The binder covers a largely hydrophobic face of a bacterial ODP domain-containing protein. Strands of this target present leucine, isoleucine, valine and phenylalanine side chains, bordered by more polar loops. The binder, a helical miniprotein of 74 residues, lays its first two helices across that face.

Target sequence: MNSLRLIRHYGISSEIYPVEENNYELILKSGRRLEFIFTPFLHSPGAIMVYDHKTKSLFSSDVFGALSPENWHFFKTENFPECMNQWHEMYMPSNKNLRQCMEKLETYDIARILPQHGSIIEDDQVQVAIDHLKNLKCGADLL

Starting binder: SNILLDAILIILSALEQYDGEFISDLFEDLVKEYLERTGDGAELEERIENAADDDEDFSEYSKKMAMKFIKKVQ

A model of the two together, with the target as the first chain:
Amino acid sequence: MNSLRLIRHYGISSEIYPVEENNYELILKSGRRLEFIFTPFLHSPGAIMVYDHKTKSLFSSDVFGALSPENWHFFKTENFPECMNQWHEMYMPSNKNLRQCMEKLETYDIARILPQHGSIIEDDQVQVAIDHLKNLKCGADLL
Amino acid sequence: SNILLDAILIILSALEQYDGEFISDLFEDLVKEYLERTGDGAELEERIENAADDDEDFSEYSKKMAMKFIKKVQ
Repeated sequence: MNSLRLIRHYGISSEIYPVEENNYELILKSGRRLEFIFTPFLHSPGAIMVYDHKTKSLFSSDVFGALSPENWHFFKTENFPECMNQWHEMYMPSNKNLRQCMEKLETYDIARILPQHGSIIEDDQVQVAIDHLKNLKCGADLL
Repeated sequence: SNILLDAILIILSALEQYDGEFISDLFEDLVKEYLERTGDGAELEERIENAADDDEDFSEYSKKMAMKFIKKVQ
């Protein structure tokens, strides 16, 4: 267990750098085109998102997530976009990291964002969410 | 191949929230591709099992749905 993690840790460093280099596209045998978006330190060093070109869907992992005491994996959007504040303030390293990520995402045509935790963000809410995180103080900003 | 597994795990976390056809179809396509490239369904199941033990990744519901889809593909 710990030895497997140590071996993987050493290998992960070299794999991360080739991944960043390529801005990965993966074309499945079905013809479906996926793009991997490298989002370092949001919140892990090797964090990535998946963009599905067919549906214009962004699987954003930890970014755009929200906390709910009652439903960690599903969250109503009535407090949108402020519902994202607590998670990102606590777990993201700084606004600089978030802003760089948000500016990168603005180069994509995104119809919806599917975070690992919280509610799906769709249509006109997508840009609202992006703008909100571009300006959110988090992590080191709050010290 | 590792990046394909990462994609599977990321997309898997969305299944609980949005049980629509397009997420199910995408997940099935990814699993099929993984099995064609690796031939190792046991490794895929092990990686999903290990990820489900991490409270921050996804729920027991998402794990159960993933295993169901993997069985369907095999």

Every structure and every change in binding described here is a computational prediction, not a laboratory observation. Each mutant is made from, and compared with, the best design so far, called the incumbent.

## Mutant 1: R37->K and F58->L

Binder R37, in helix 2, grazes target L26 and I27, while binder loop residue F58 grazes target H73. Swapping in R37->K and F58->L leaves predicted binding about the same. Neither new residue holds a steady contact, and in the shifted pose binder Q17 leaves target F74. The lost contacts seem dispensable. The starting design remains the incumbent.

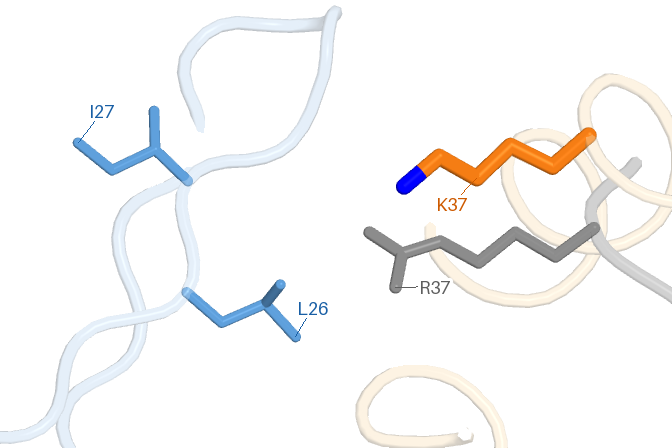
R37->K beside target L26 and I27, with the old side chain gray, the new one orange and target residues blue. The close-ups each come from a single predicted structure, whose polar contacts are dashed; the discussion ignores those that don't recur across predictions.

## Mutant 2: A7->W

Binder A7, in helix 1, rests on target F36. The replacement A7->W is worth a look, because all that bulk hardly moves predicted binding. Tryptophan keeps target F36 and reaches V50, but the pose shifts: binder I10 loses target I48 and V50, while binder Y18 gains hydrogen bonds to the target backbone. Gains and losses may cancel, and alanine stays.

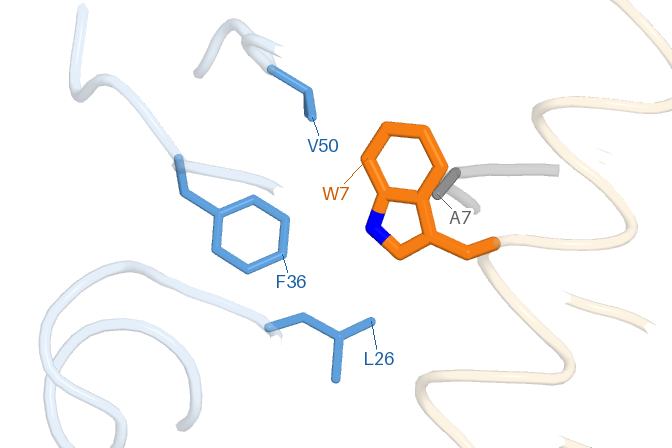
A7->W with target L26, F36 and V50.

## Mutant 3: D57->N and K68->D

Binder loop residue D57 brushes target H73, Q116 and H117; binder K68, in helix 4, has no lasting contact. With D57->N and K68->D, predicted binding roughly holds. Asparagine only skims target W72 and H117, and aspartate finds no partner, so these charges probably lie too far out to matter much. Neither replacement is kept.

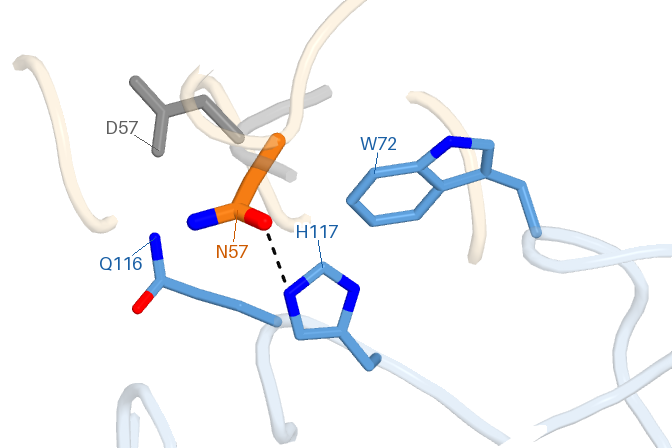
D57->N with target W72, Q116 and H117.

## Mutant 4: E56->I

Binder loop residue E56 lightly touches target W72. Swapping in E56->I gives a design predicted to bind about equally well. Isoleucine merely grazes target Q116, and a hydrophobic side chain presumably earns little unless it is buried. The incumbent stands.

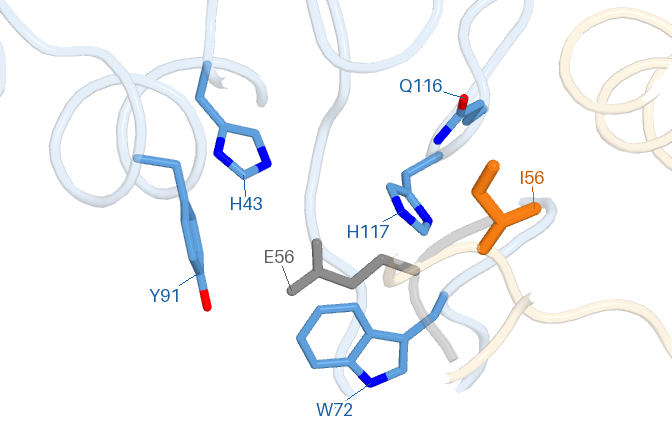
E56->I with target H43, W72, Y91, Q116 and H117.

## Mutant 5: E33->R

Binder E33, in helix 2, lies against target L28 and hydrogen-bonds to the backbone of target K29. E33->R deserves attention, because it severely impairs predicted binding. No reliable pose emerges, so the new contacts are unknown. A carboxylate can accept a hydrogen bond from a backbone amide, whereas arginine's side chain is a donor, which may explain the loss. Glutamate stays.

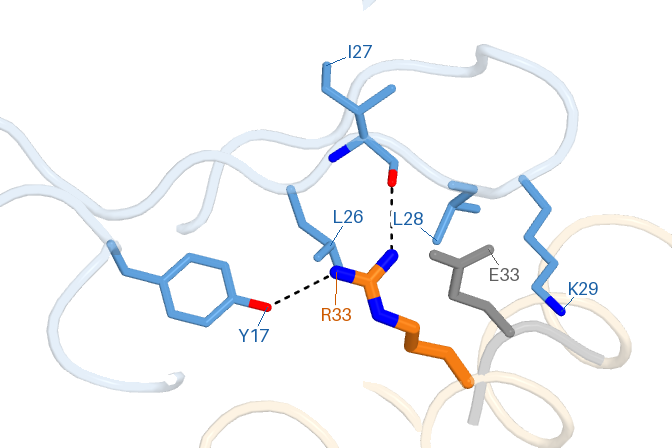
E33->R with target Y17, L26, I27, L28 and K29.

## Mutant 6: I11->Y and E33->M

Binder I11, in helix 1, sits on target F59, and binder E33 holds target L28 and K29. With I11->Y and E33->M, predicted binding worsens greatly, and both are discarded. Again the pose is too uncertain to read. Methionine lacks the carboxylate, and tyrosine may crowd the central patch, but their effects cannot be separated.

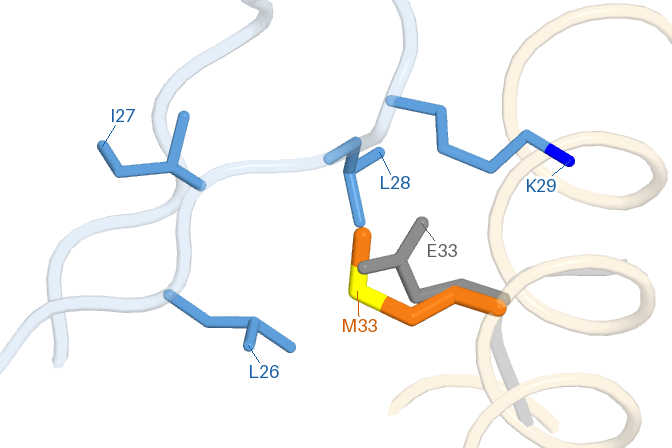
E33->M with target L26, I27, L28 and K29.

## Mutant 7: I23->M

Binder I23, in helix 2, leans on target L114. Swapping in I23->M leaves the expected affinity much as it was. The pose shifts and methionine meets target F59 instead, apparently trading one hydrophobic contact for a comparable one. Isoleucine is retained.

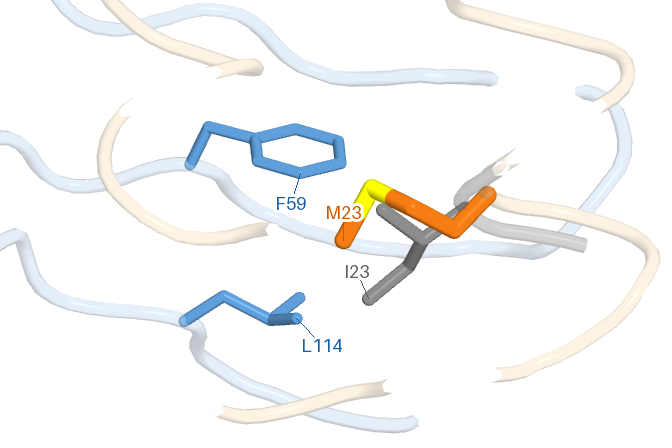
I23->M with target F59 and L114.

## Mutant 8: I10->M and Q17->K

In helix 1, binder I10 nestles against target I48, V50 and F59, while binder Q17 touches target F74 and hydrogen-bonds to the backbone of target P115. The pair I10->M and Q17->K is worth a look, because it improves predicted binding, making this mutant the incumbent.

The pose shifts, with methionine keeping the same partners and lysine lying along target Q116 and hydrogen-bonding to its backbone. Flexible methionine may fit the hydrophobic patch better, and lysine's amine suits an exposed carbonyl. Neither replacement is tested alone, so neither can claim the gain.

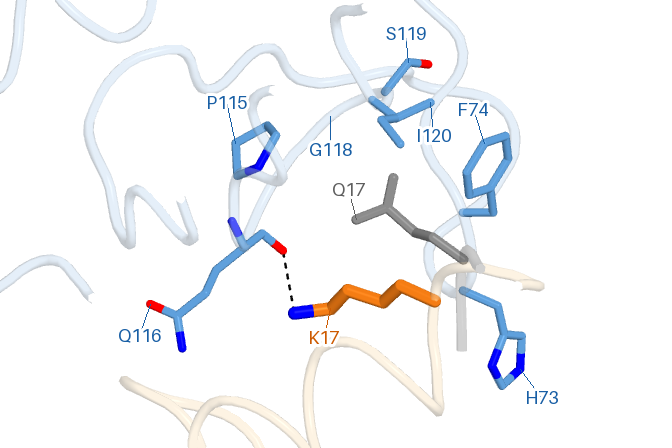
Q17->K with target H73, F74, P115, Q116, G118, S119 and I120.

## Mutant 9: A7->G and A14->T

Binder A7 and A14, both in helix 1, rest on target F36 and F59 respectively. Swapping in A7->G and A14->T yields a weaker predicted binder. In the shifted pose, glycine scarcely reaches target F36, and threonine only brushes target F59, L114 and Q116. Looser packing at either site could be responsible, and both residues favor a helix less than alanine does. The alanines stay.

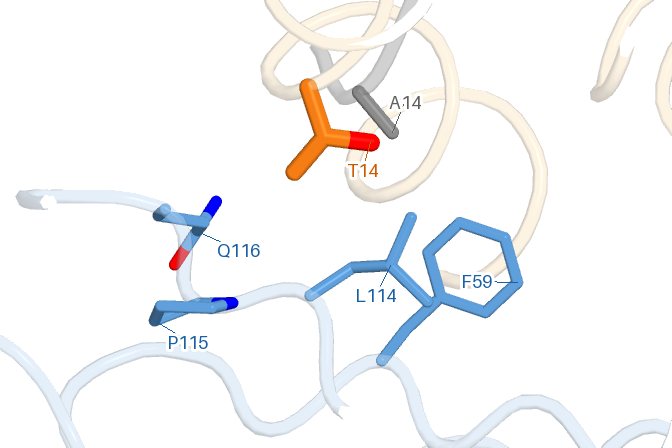
A14->T with target F59, L114, P115 and Q116.

## Mutant 10: S24->L

Binder S24, in helix 2, makes no steady contact with the target. S24->L merits attention, because it improves computed binding, and it joins the incumbent. Leucine makes no steady contact either, so direct contacts do not explain the gain. The pose does shift, and leucine's greater helix propensity might steady helix 2.

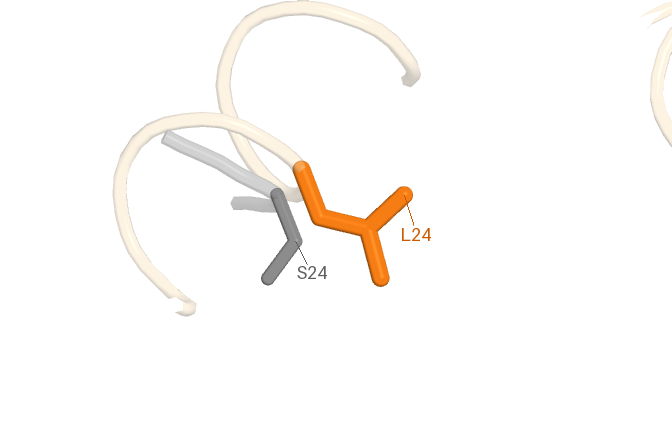
S24->L, with no target residue near enough to draw.

## Mutant 11: I3->V

Binder I3, early in helix 1, touches target F36 and F38 in the incumbent. With I3->V, predicted binding worsens, so isoleucine stays. Valine keeps both partners and also meets target Y24 and I48, so the contacts offer no clear explanation. Perhaps the shorter side chain fills the space less snugly.

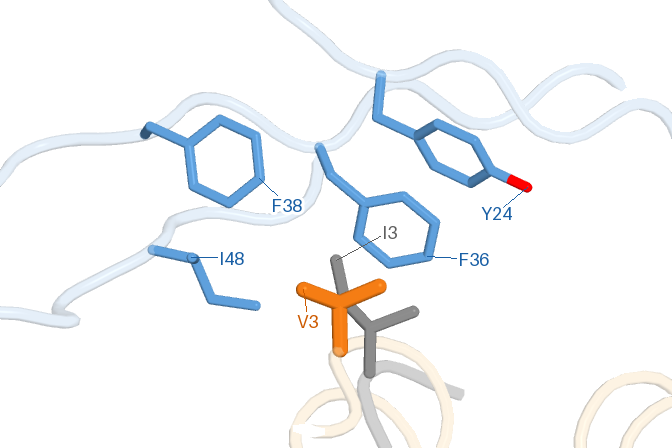
I3->V with target Y24, F36, F38 and I48.

## Mutant 12: R47->A

Binder R47, in helix 3, has no stable target partner. Swapping in R47->A weakens predicted binding, and the replacement is dropped. Alanine has no partner either, though the pose shifts. The contacts are silent on the cause; arginine may help support the binder's own fold.

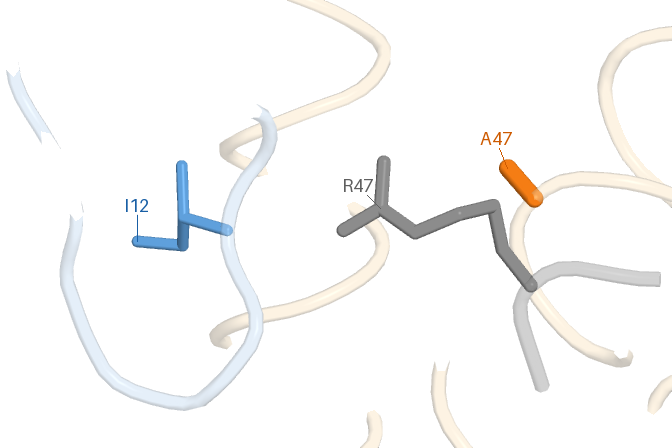
R47->A with target I12.

## Mutant 13: R37->Y

Binder R37 makes only glancing contact with target L26 and I27. R37->Y is instructive, because it impairs modelled binding. Tyrosine settles on target Y10 and I12, and as the pose shifts, binder Y18 loses target S119 and its hydrogen bonds to the backbone of target P115 and G118. Since lysine is tolerated here in mutant 1, the likelier problem is the ring drawing the binder out of position. Arginine stays.

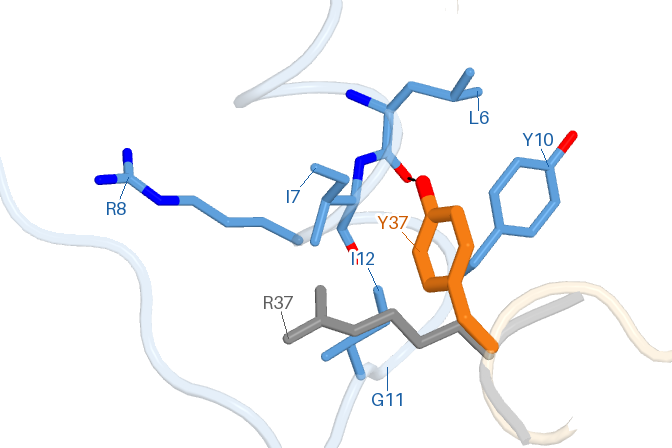
R37->Y, with the old binder laid onto the new pose, beside target L6, I7, R8, Y10, G11 and I12.

## Mutant 14: D53->H

Binder D53 sits in a loop without lasting target contact. With D53->H, computed binding worsens, and the incumbent stands. Histidine also finds no partner, while the shifted pose brings binder L30 onto target L28. That does not account for the loss, which might instead reflect the loop's shape or charge.

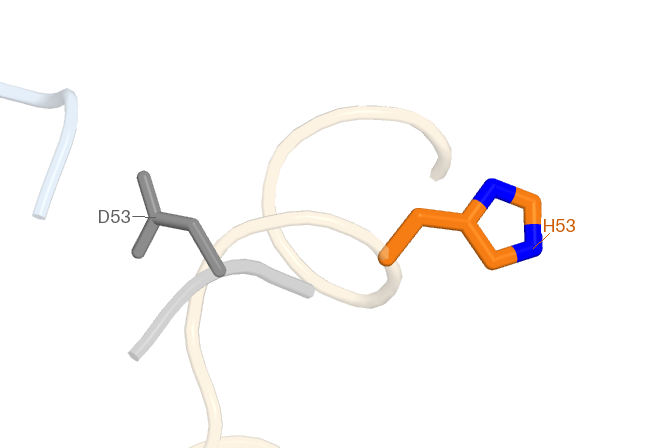
D53->H, with the old binder laid onto the new pose and no target residue near enough to draw.

## Mutant 15: I3->T

Binder I3 lies against the rings of target F36 and F38. Swapping in I3->T leaves a binder predicted to be weaker, and it is set aside. Threonine keeps only target F36. It is shorter than isoleucine, like valine, and polar as well, suggesting that this aromatic patch prefers the larger hydrophobic side chain.

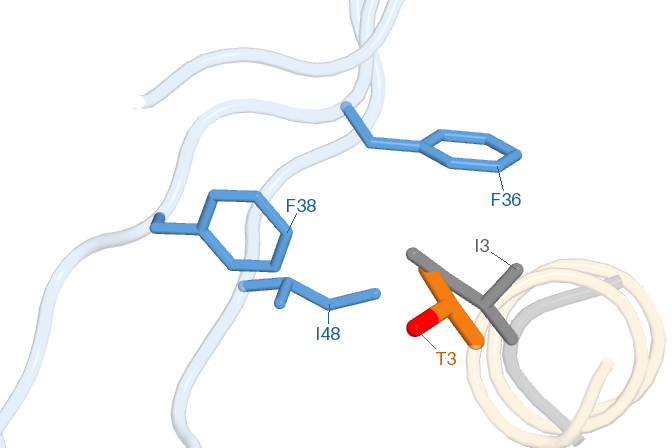
I3->T with target F36, F38 and I48.

## Mutant 16: E33->R revisited

The incumbent has changed since mutant 5, but binder E33 still engages target L28 and the backbone of target K29. E33->R is worth a second look, because it again impairs predicted binding, though less drastically. Arginine hydrogen-bonds to the backbone of target I27 instead, the pose shifts, and binder K17 and Y18 rearrange their hydrogen bonds. Glutamate, which is kept, plausibly holds helix 2 in register.

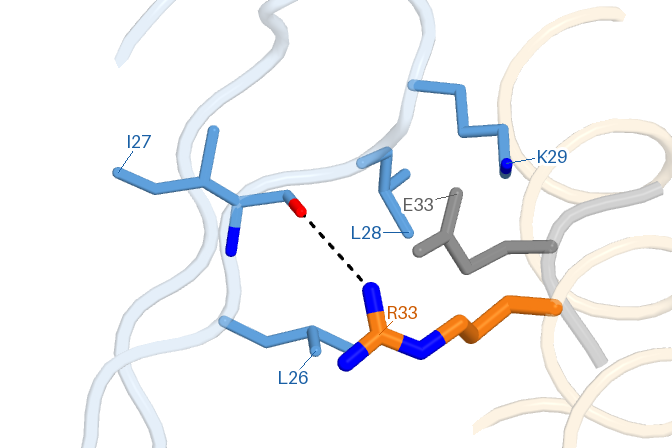
E33->R with target L26, I27, L28 and K29.

## Mutant 17: G20->R

Binder G20, in the loop between helices 1 and 2, has no steady target contact. With G20->R, predicted binding improves, and this mutant becomes the incumbent. Arginine forms a salt bridge with target E122, and the shifted pose brings binder L30 against target L28. The gain likely comes from a long, positive side chain reaching an acid that glycine cannot.

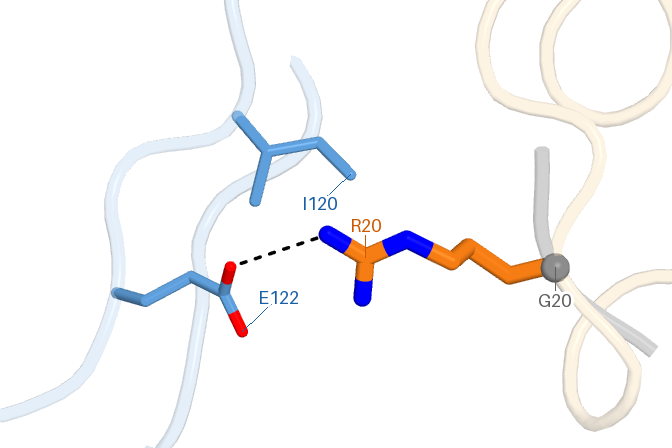
G20->R with target I120 and E122.

## What the target wants

The best design overall is mutant 17, which carries I10->M, Q17->K, G20->R and S24->L. It is predicted to bind far better than the starting design, and its interface is modelled with confidence.

Final binder: SNILLDAILMILSALEKYDREFILDLFEDLVKEYLERTGDGAELEERIENAADDDEDFSEYSKKMAMKFIKKVQ

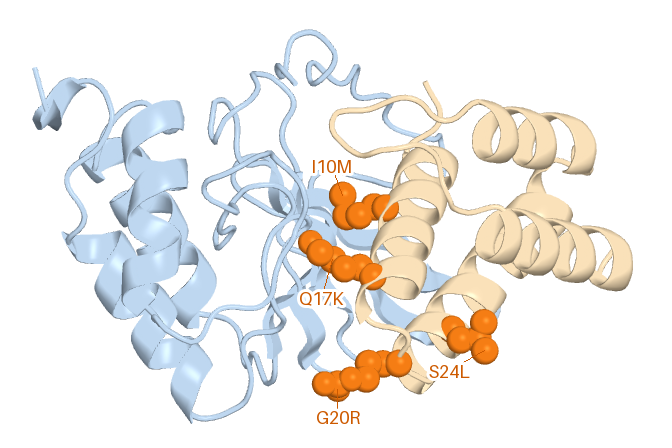
The whole final complex, with the target pale blue, the binder pale orange and side chains that differ from the start as orange spheres.

The predictions favor a hydrophobic face laid over the target's strands. Binder I3 and A7 cover target F36; binder M10, I11, A14, I23 and L26 gather around target F59; and binder Y18 and L30 extend the cover to target L114 and L28 respectively. Binder position 3 prefers isoleucine to valine or threonine, whereas tryptophan at 7 and methionine at 23 are tolerated in the starting design without benefit.

Around that face, the predictions favor polar side chains matched to their partners: glutamate at binder position 33 for the backbone of target K29, and arginine at 20 for target E122. Lysine at binder position 17, which meets the backbone of target Q116, is favored together with methionine at 10.

The predictions argue against arginine at binder position 33, tyrosine at 37, and the pairs I11->Y with E33->M and A7->G with A14->T. The replacements tried at binder positions 56 to 58 make little difference. Yet a residue need not touch the target to matter: binder L24, R47 and D53 each give better predicted binding than the alternative tried.